The starting design is a nanobody that rests all three of its binding loops on glucose-6-phosphate isomerase.

Target: MADSARRYGLDMAIHHQPLGFSYGEDVTGPMPEIRRLDQIRASLRDPHCDGPQEVYAIAMDVARMQDRETLQKRMLLFGVVTYAAGRLGEEPIRSQGHVHRISQHSGWSPPELYEIWQGSAIIYMQEYVEDDPGRCFAVIAGPGEKVLVPPGWGHATISANPEVPLTFGAWCDREYGFEYEAVRAHKGLAWYPLLQDKHVVWQHNPRYVPGRLQAVTPREYTEFGITPAPIYQQFIDDPARFQFISRPDKTAELWCNFHP

Starting nanobody: QVQLQESGGGLVQAGDSLRLSCTTSGSIFRAYTFGWFRQAPGEEREFGASISPRGRTKYADSVKGRFTISRDNAKNTVYLQMNSLKAEDTAVYYCAAIGFRWTTLEKEYHYWGQGTQVTVSS

Predicted starting complex, target first:
């Protein structure tokens, strides 16, 4: 069986028993950061639900050895994440929801570019983590598809198929940081995903003002120069391609016109 | 790189109105959330009002109904219209900005002006 990471340009392997990663000779990365069910309960619809004890594993700052200096200079960081199969009570496996901390080198809450490697994802996003969440979108993505989360939006990654793991890579700002306080104060984001048969349906979180959730599929981000090729390969081919991740301030007009 | 300049402060009597302005330079105005914060003598700086790039507004309870924040994209200017002023509104008023994040939290605003004094006499 082909390893999904190698198809996407990184000589590494994804493991699920236990959750984690192993790196090839030319790739380095950290020990996995494991997110346990008890650590994310405050953001769940049912904080007392049953589910896998280890929910997902994160490796922030995965890179080929030869790319490390360029990534550091450009303030870029590549993350790899894998989710366990299963569910969190009535919800799919998902992250807590967060906004990005303000990056000191840009003064902005950085965007993030996702690429799905295995499984089926919904990238949920909302304009604000405030009582009025603004516009809310659920972007449904499969392997090879890319989703761009714009600067400042609250977001969570959701495994849409409980029968299989979800694995993805992402371009992030090197000064990454996650702010959970407002999400936890609202007991999650404005919409809870619920598993109903093989479909995710949505329940409004009453701690937010009532609104509309729009479900879409990924669009092409040609205004940022993104192509269908794997996003790590696109960096190899043109390291400047992803400067909009760490310097979103330099593409402000594109963000003004952005639609998920 | 973003520079903010407040103006329009001064001395007024209780019950009067005053309009503050905050002009910006150095980047695309439409990309920013703006906030007005104020600091009375001997007190911590506090949130007054904010306006998102899309025009969403939020106000502190102490000013709600009396103050109106607005923005004029053609002039790269944010306004704070202050009506029915009270002595307790006396403070230095600061304009602040952040890219594409609607927030009331002072710590999240990256760019700040130098402030303008508003004094309300009884």
């Amino acid at each position: 069986m082909a390893d999904s990471a190698r198809r996407y340009g990184l000589d590494m392997a994804i493991h699920h028993q236990p959750l984690g990663f192993s790196y090839g000779e030319d790739v380095t990365g950290p020990m996995p950061e494991i997110r346990r069910l008890d650590q994310i309960r405050a953001s769940l619809r049912d904080p007392h639900c049953d589910g896998p004890q280890e929910v997902y594993a994160i490796a922030m700052d995965v890179a080929r050895m030869q790319d490390r200096e360029t990534l550091q200079k450009r303030m870029l960081l590549f993350g790899v994440v894998t989710y366990a199969a299963g569910r969190l009570g009535e919800e799919p496996i998902r992250s807590q929801g967060h906004v990005h901390r303000i990056s000191q080198h840009s003064g902005w809450s950085p965007p993030e570019l996702y690429e799905i490697w295995q499984g089926s994802a919904i990238i949920y996003m909302q304009e604000y983590v405030e009582d009025d969440p603004g516009r809310c979108f659920a972007v449904i993505a499969g392997p090879g598809e890319k989703v761009l989360v714009p600067p400042g939006w609250g977001h969570a990654t959701i495994s849409a198929n409980p029968e299989v793991p979800l694995t993805f890579g992402a371009w992030c700002d090197r000064e990454y940081g996650f702010e959970y306080e407002a999400v936890r104060a609202h007991k999650g984001l404005a919409w809870y995903p619920l598993l109903q048969d093989k479909h995710v349906v949505w329940q409004h979180n009453p701690r937010y003002v009532p609104g509309r959730l729009q479900a879409v599929t990924p669009r092409e981000y040609t205004e940022f120069g993104i192509t269908p090729a794997p996003i790590y390969q696109q960096f190899i081919d043109d390291p400047a391609r992803f400067q909009f991740i760490s310097r979103p301030d330099k593409t402000a007009e594109l963000w003004c016109n952005f639609h998920p | 790189q973003v520079q903010l300049q407040e103006s329009g402060g001064g001395l007024v009597q209780a019950g009067d109105s005053l309009r503050l302005s905050c002009t910006t330079s150095g980047s695309i105005f439409r990309a920013y959330t703006f906030g007005w914060f104020r600091q009375a003598p001997g007190e911590e700086r506090e949130f007054g009002a904010s306006i998102s790039p899309r025009g969403r507004t939020k106000y502190a309870d102490s000013v709600k109904g009396r103050f109106t924040i607005s923005r004029d994209n053609a002039k790269n200017t944010v306004y704070l219209q202050m009506n029915s002023l009270k002595a307790e509104d006396t403070a230095v008023y600061y304009c602040a900005a952040i890219g594409f994040r609607w927030t009331t939290l002072e710590k999240e605003y990256h760019y700040w002006g130098q402030g303008t004094q508003v004094t309300v006499s009884s």

Residues are numbered sequentially along each chain, without antibody numbering conventions. The binder's CDR1 lies against the target's Trp108 and a helix carrying Ala252, Glu253 and Cys256. CDR2 meets the target loop around Tyr128, forming salt bridges with Glu127, Glu130 and Asp132. CDR3 spreads across the target's Val99, Ile102, Trp108, Tyr128 and Pro151. Every structure and binding outcome here comes from computation, with nothing measured in an experiment.

## Trial 1

Problem: What do the swaps I28V, S52P and F100L do to the starting design?

Solution: The variant is predicted to bind more tightly. Binder Val28 keeps the same helix contacts, while Leu100 still meets the target's Trp108, Pro151 and Trp255 but leaves Cys256. Pro52 gives up serine's hydrogen bond to target Tyr128 yet stays against it, and binder Arg54 gains a backbone hydrogen bond there. Proline may steady CDR2, though the credit is shared. This becomes the current lead.

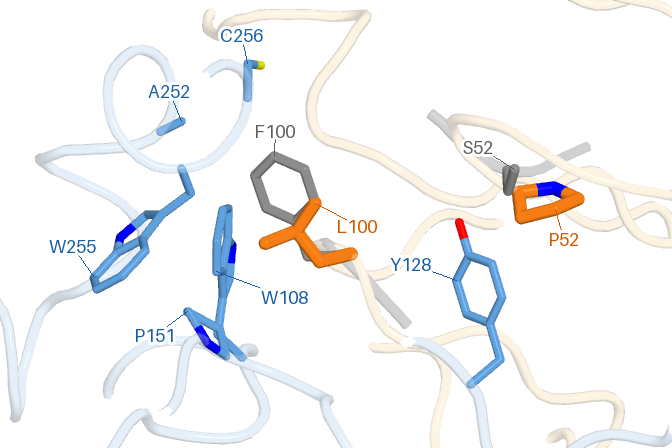
F100L and S52P near target Trp108, Tyr128 and Pro151, with old side chains gray, new ones orange and target residues blue. Only one of the repeated predictions is pictured each time, with dashes for its possible hydrogen bonds; the text follows the consensus of the predictions, so the two can differ.

## Trial 2

Problem: How does the current lead respond to V28T in CDR1 and E108D in CDR3?

Solution: Predicted affinity is higher. Binder Thr28, a polar match for valine's shape, still touches target Ala252 and Glu253. Asp108 remains near the like-charged target Glu179, but binder Arg101 now forms a salt bridge with that glutamate, perhaps helped by the shorter acid. Although binder Tyr32 loses its hydrogen bond to target Trp108, both swaps carry forward.

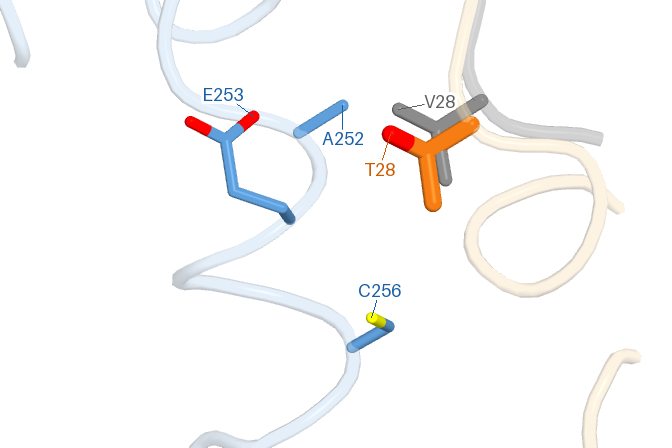
V28T beside target Ala252, Glu253 and Cys256.

## Trial 3

Problem: What follows from I98V and R101Y, both in CDR3?

Solution: The modelled interaction gets weaker. Binder Val98 still reaches target Ile102. Tyr101 lies against the target's Val99 and Ile102, but lacks arginine's salt bridge to Glu179 and hydrogen bond to the His100 backbone. A neutral ring probably cannot replace those polar links. The current lead stands.

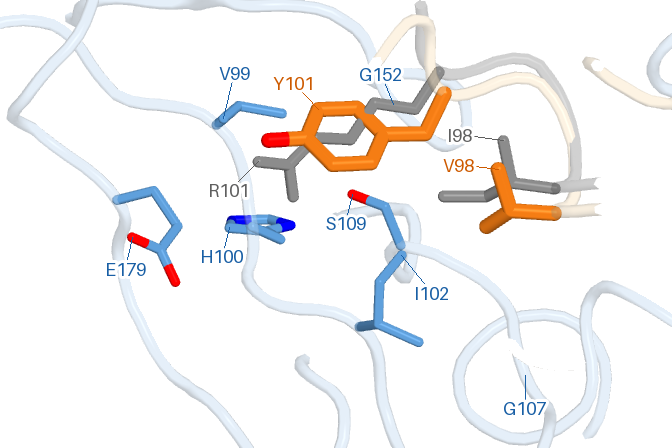
R101Y and I98V among target Val99, His100, Ile102 and Glu179.

## Trial 4

Problem: Where do G99I and H110V take the current lead?

Solution: They bring a predicted gain. Binder Gly99 only grazed target Trp108, whereas Ile99 sets a hydrophobic side chain against it, plausibly filling space as binder Tyr32 loses contact. Val110 meets target Gly107 as histidine did, and binder Arg30 gains a hydrogen bond to target Asn257. This variant becomes the current lead.

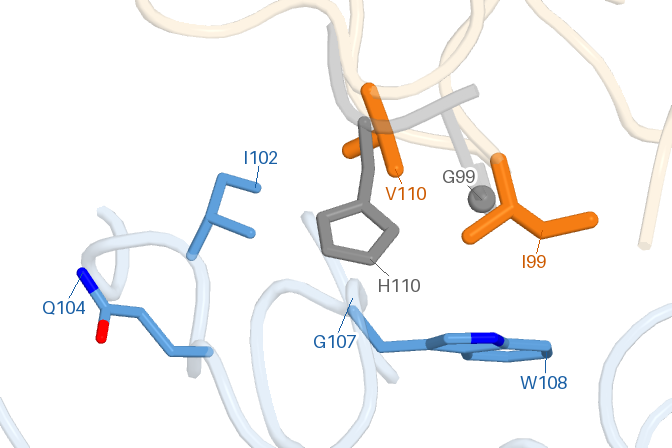
H110V and G99I near target Gly107 and Trp108.

## Trial 5

Problem: What happens when I98V, L100M and V110H are combined?

Solution: Predicted affinity is lower. The shorter binder Val98 now only brushes target Ile102, which may cost some hydrophobic packing. Met100 keeps leucine's contact with target Pro151, and His110 keeps valine's with target Gly107. None of the swaps is kept.

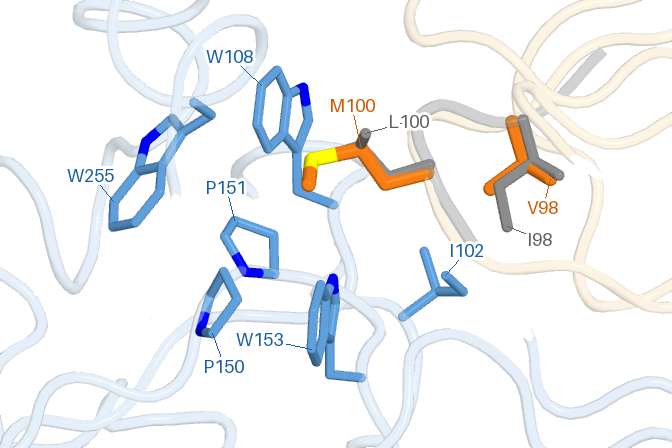
L100M and I98V with target Ile102, Trp108 and Pro151.

## Trial 6

Problem: How does the current lead fare with P52S and I98V?

Solution: It is predicted to bind much more weakly. Binder Ser52 still touches target Tyr128, but Val98 scarcely reaches target Ile102. Two backbone hydrogen bonds disappear, from binder Arg54 to target Tyr128 and from binder Arg56 to target Asp132. This fits the idea that proline's rigid ring holds CDR2 in shape. The current lead stays.

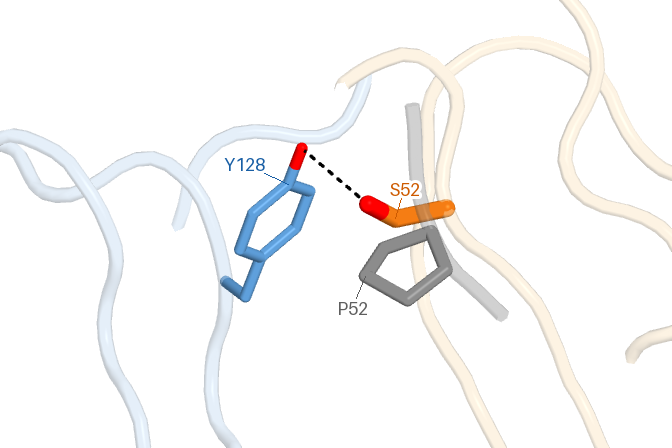
P52S against target Tyr128.

## Trial 7

Problem: What do L100M and V110H do with binder Ile98 left in place?

Solution: The result is a predicted loss. Binder Met100 and His110 retain their contacts with target Pro151 and Gly107, respectively, so the contacts offer no explanation. The loss in trial 5 evidently does not require I98V. Both swaps are dropped.

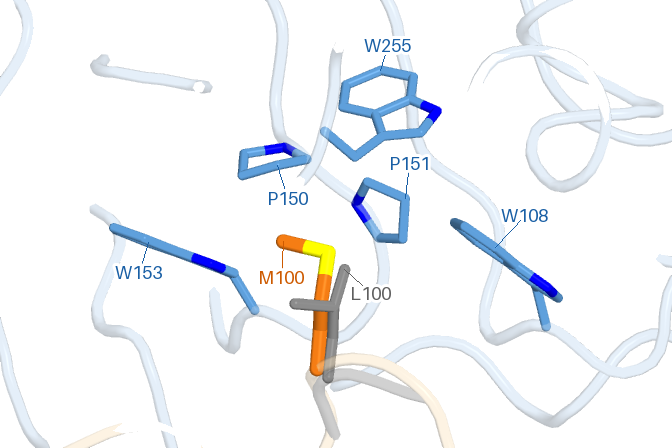
L100M near target Trp108, Pro151 and Trp255.

## Trial 8

Problem: What is the effect of pairing I99G with R101Y?

Solution: The modelled interaction gets far weaker. Without a side chain, binder Gly99 hardly meets target Trp108, although binder Tyr32 regains contact there. Tyr101 again forfeits arginine's links to the target's His100 and Glu179. Removing hydrophobic and polar anchors together probably explains the drop, and the current lead is unchanged.

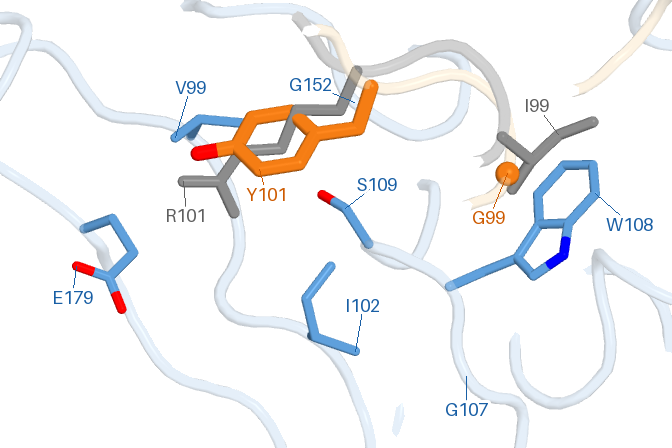
R101Y and I99G with target Val99, Trp108 and Glu179.

## Trial 9

Problem: What comes of P52S in CDR2 together with R101Y in CDR3?

Solution: Predicted affinity is much lower, and the variant cannot be placed reliably on the target. In the current lead, binder Pro52 rests on target Tyr128 and Arg101 pairs with target Glu179. Disturbing both loops may be too much, but the new contacts are unknown. Neither swap is kept.

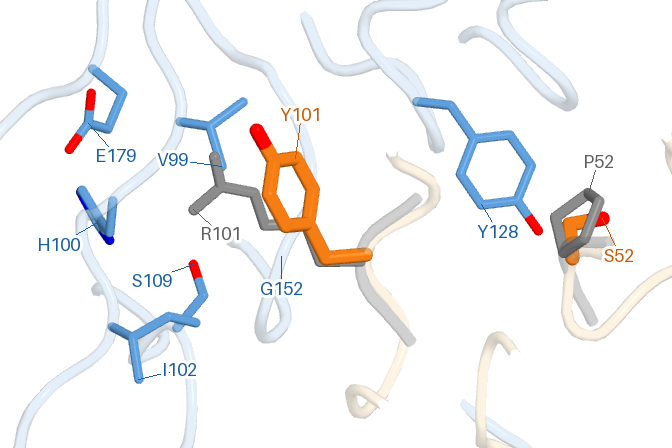
R101Y and P52S near target His100, Tyr128 and Glu179.

## Trial 10

Problem: How do R101Y and V110H affect the current lead?

Solution: They produce a large predicted loss. Binder Tyr101 touches the target's Val99, Ile102 and Ser109, while His110 only skims target Gly107. Target Glu179 loses its salt bridges with both binder Arg101 and Lys107, suggesting that extra packing is a poor trade for charge pairing here. The current lead remains.

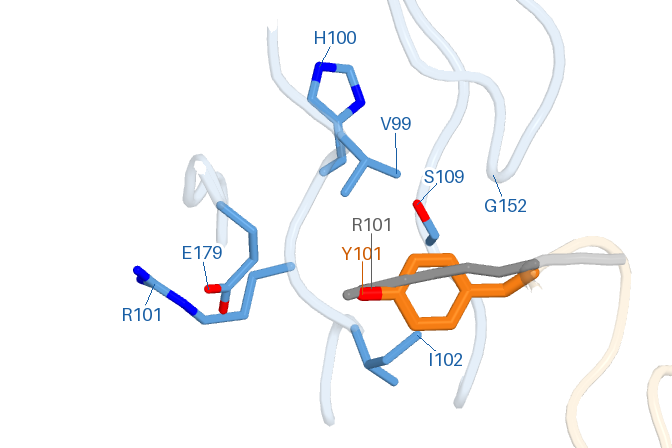
R101Y among target Val99, Ile102, Ser109 and Glu179.

## Trial 11

Problem: What happens when CDR3 takes I99G, L100M and W102L?

Solution: The variant is predicted to bind more weakly. Binder Gly99 has little contact with target Trp108, and Met100 shifts from the target's Pro151 to Trp108, Trp255 and Cys256. Leu102 keeps the target's Tyr128 and Glu130 but misses Asp132, which the larger tryptophan reached. The swaps are set aside.

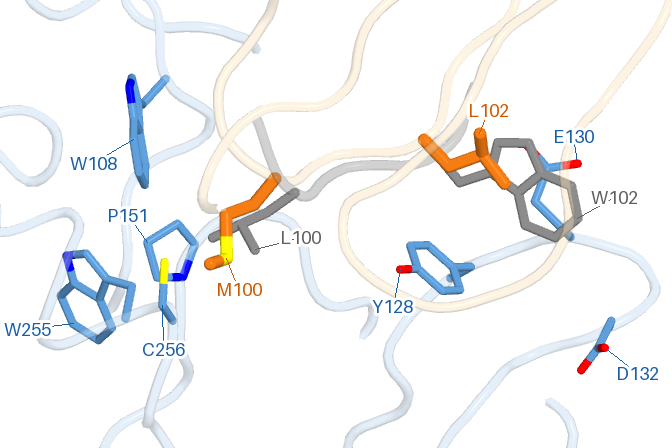
L100M and W102L with target Trp108, Tyr128, Asp132 and Trp255.

## Trial 12

Problem: What do I99G and W102L do if binder Leu100 is retained?

Solution: Predicted affinity is far lower than the current lead's. Binder Gly99 again only grazes target Trp108, and Leu102 falls short of target Asp132. Only Met100 separates this variant from the milder loss in trial 11, so flexible methionine may partly cover Trp108 when Ile99 is absent. The current lead holds.

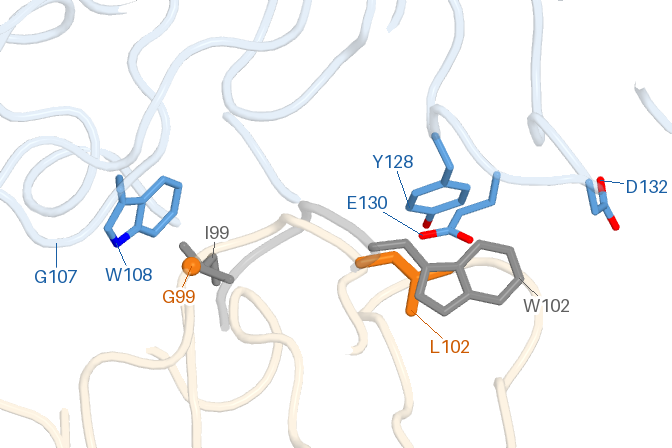
W102L and I99G near target Trp108, Tyr128 and Asp132.

## Trial 13

Problem: How does the interface respond to L100G and T104V?

Solution: The modelled interaction becomes much weaker. Binder Gly100 has only faint contacts around target Pro151, where leucine packed. Thr104 was already marginal against target Glu130, and Val104 has no consistent partner. Binder Lys107 also loses its salt bridge to target Glu179. Glycine probably leaves a gap and loosens CDR3. Neither swap carries forward.

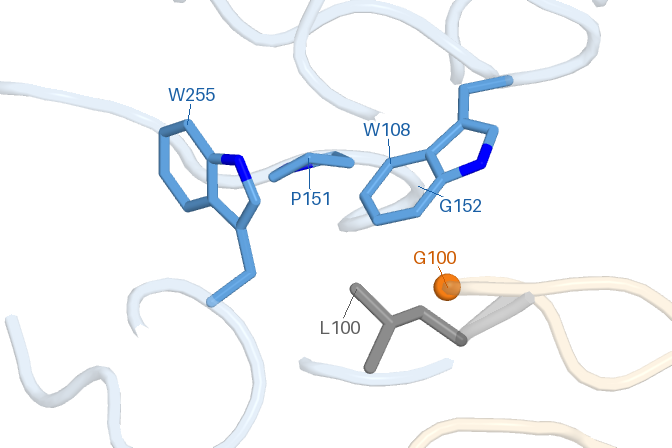
L100G beside target Trp108, Pro151 and Gly152.

## Trial 14

Problem: What results from R54Y and G55N in CDR2, plus I98F in CDR3?

Solution: There is a large predicted loss, with no dependable binding position for the variant. Binder Arg54 had formed a salt bridge with target Glu127, despite sitting near the positive Arg135, and tyrosine cannot supply that charge. Asn55 and Phe98 might crowd the target's Asp132 and Ile102, respectively, but this is conjecture. The current lead stays.

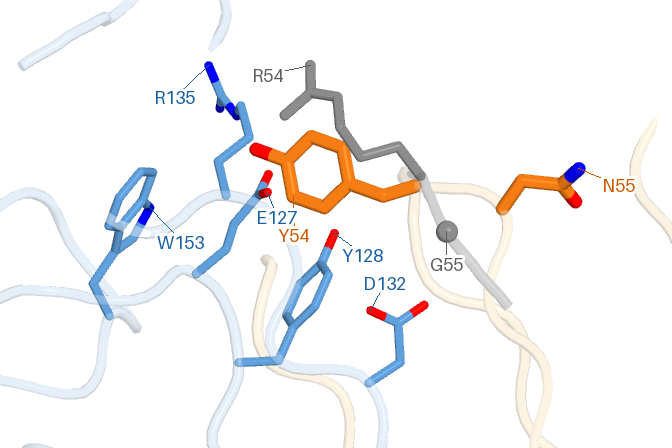
R54Y and G55N, with the variant laid onto the earlier design's pose, near target Glu127, Asp132 and Arg135.

## Trial 15

Problem: How does the current lead fare with R30A and I99L?

Solution: It is predicted to bind far more weakly. Binder Arg30 made hydrogen bonds to the target's Asn257 and Cys256 backbone, whereas Ala30 makes no lasting contact. Leu99 still meets target Trp108, though binder Val110 leaves target Gly107. The missing hydrogen bonds are a plausible cause, but leucine's different branching may contribute. Both swaps are discarded.

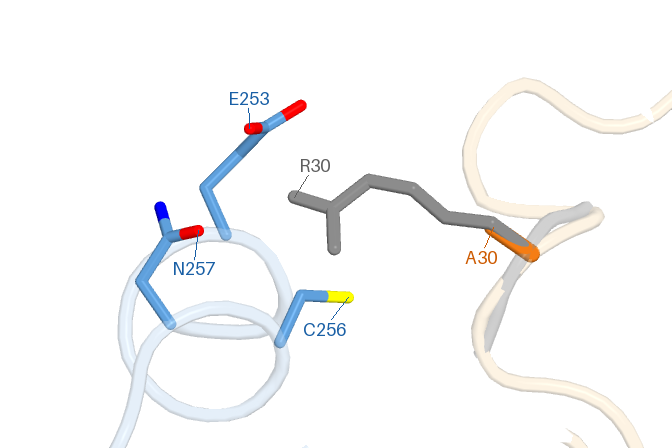
R30A beside target Cys256 and Asn257.

## Trial 16

Problem: What changes with T28R and V110H?

Solution: Predicted affinity is much lower. In the current lead, binder Thr28 touches target Ala252 and Cys256, but Arg28 keeps only Ala252. His110 has little contact with target Gly107, and binder Arg30 loses its hydrogen bond to target Asn257. A long side chain may unsettle CDR1 against the helix. The current lead is retained.

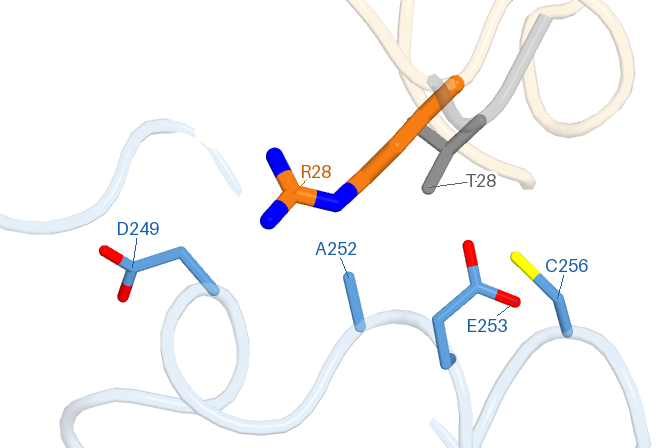
T28R near target Ala252, Glu253 and Cys256.

## Trial 17

Problem: What is the outcome of L100A with W102F?

Solution: The pair gives a large predicted loss. Binder Ala100 only brushes target Pro151, and Phe102 keeps the target's Tyr128 and Glu130 but loses Asp132. Binder Arg56 and Lys107 also lose polar links to the target. Both replacements are smaller and probably underfill the site, so neither is kept.

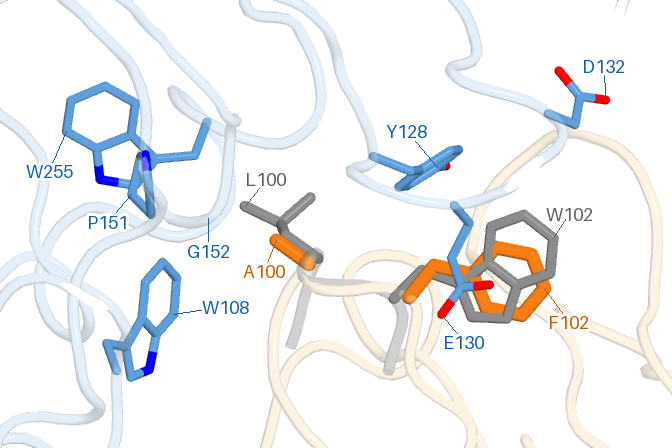
W102F and L100A with target Tyr128, Asp132 and Pro151.

## What the target asks of a binder

The best design comes from trial 4 and differs from the start by I28T, S52P, G99I, F100L, E108D and H110V. It is predicted to bind far more tightly than the start, with moderate confidence in the modelled interface.

Final nanobody: QVQLQESGGGLVQAGDSLRLSCTTSGSTFRAYTFGWFRQAPGEEREFGASIPPRGRTKYADSVKGRFTISRDNAKNTVYLQMNSLKAEDTAVYYCAAIILRWTTLEKDYVYWGQGTQVTVSS

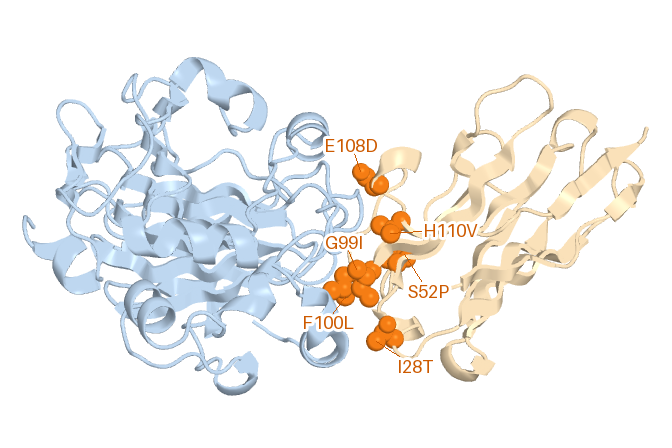
The whole final complex, with the target pale blue, the binder pale orange and side chains that differ from the start as orange spheres.

Because swaps came in groups, preferences at single positions are inferences. In the binder's CDR3, the predictions favor branched hydrophobic side chains: Ile98 on target Ile102, Ile99 on target Trp108, Leu100 on target Pro151 and Val110 on target Gly107. They also favor the broad ring of binder Trp102 across the target's Tyr128, Glu130 and Asp132.

Around this packing, the predictions favor positive side chains facing the target's acids, especially binder Arg101 at Glu179 and Arg54 at Glu127, with Lys58 and Lys107 adding salt bridges. Rigid binder Pro52 appears to suit target Tyr128, while compact Thr28 and hydrogen-bonding Arg30 suit the target helix.

The predictions argue against removing those arginines, shrinking binder positions 99, 100 or 102 to leave gaps, returning to Ser52 or His110, and placing a long side chain at position 28.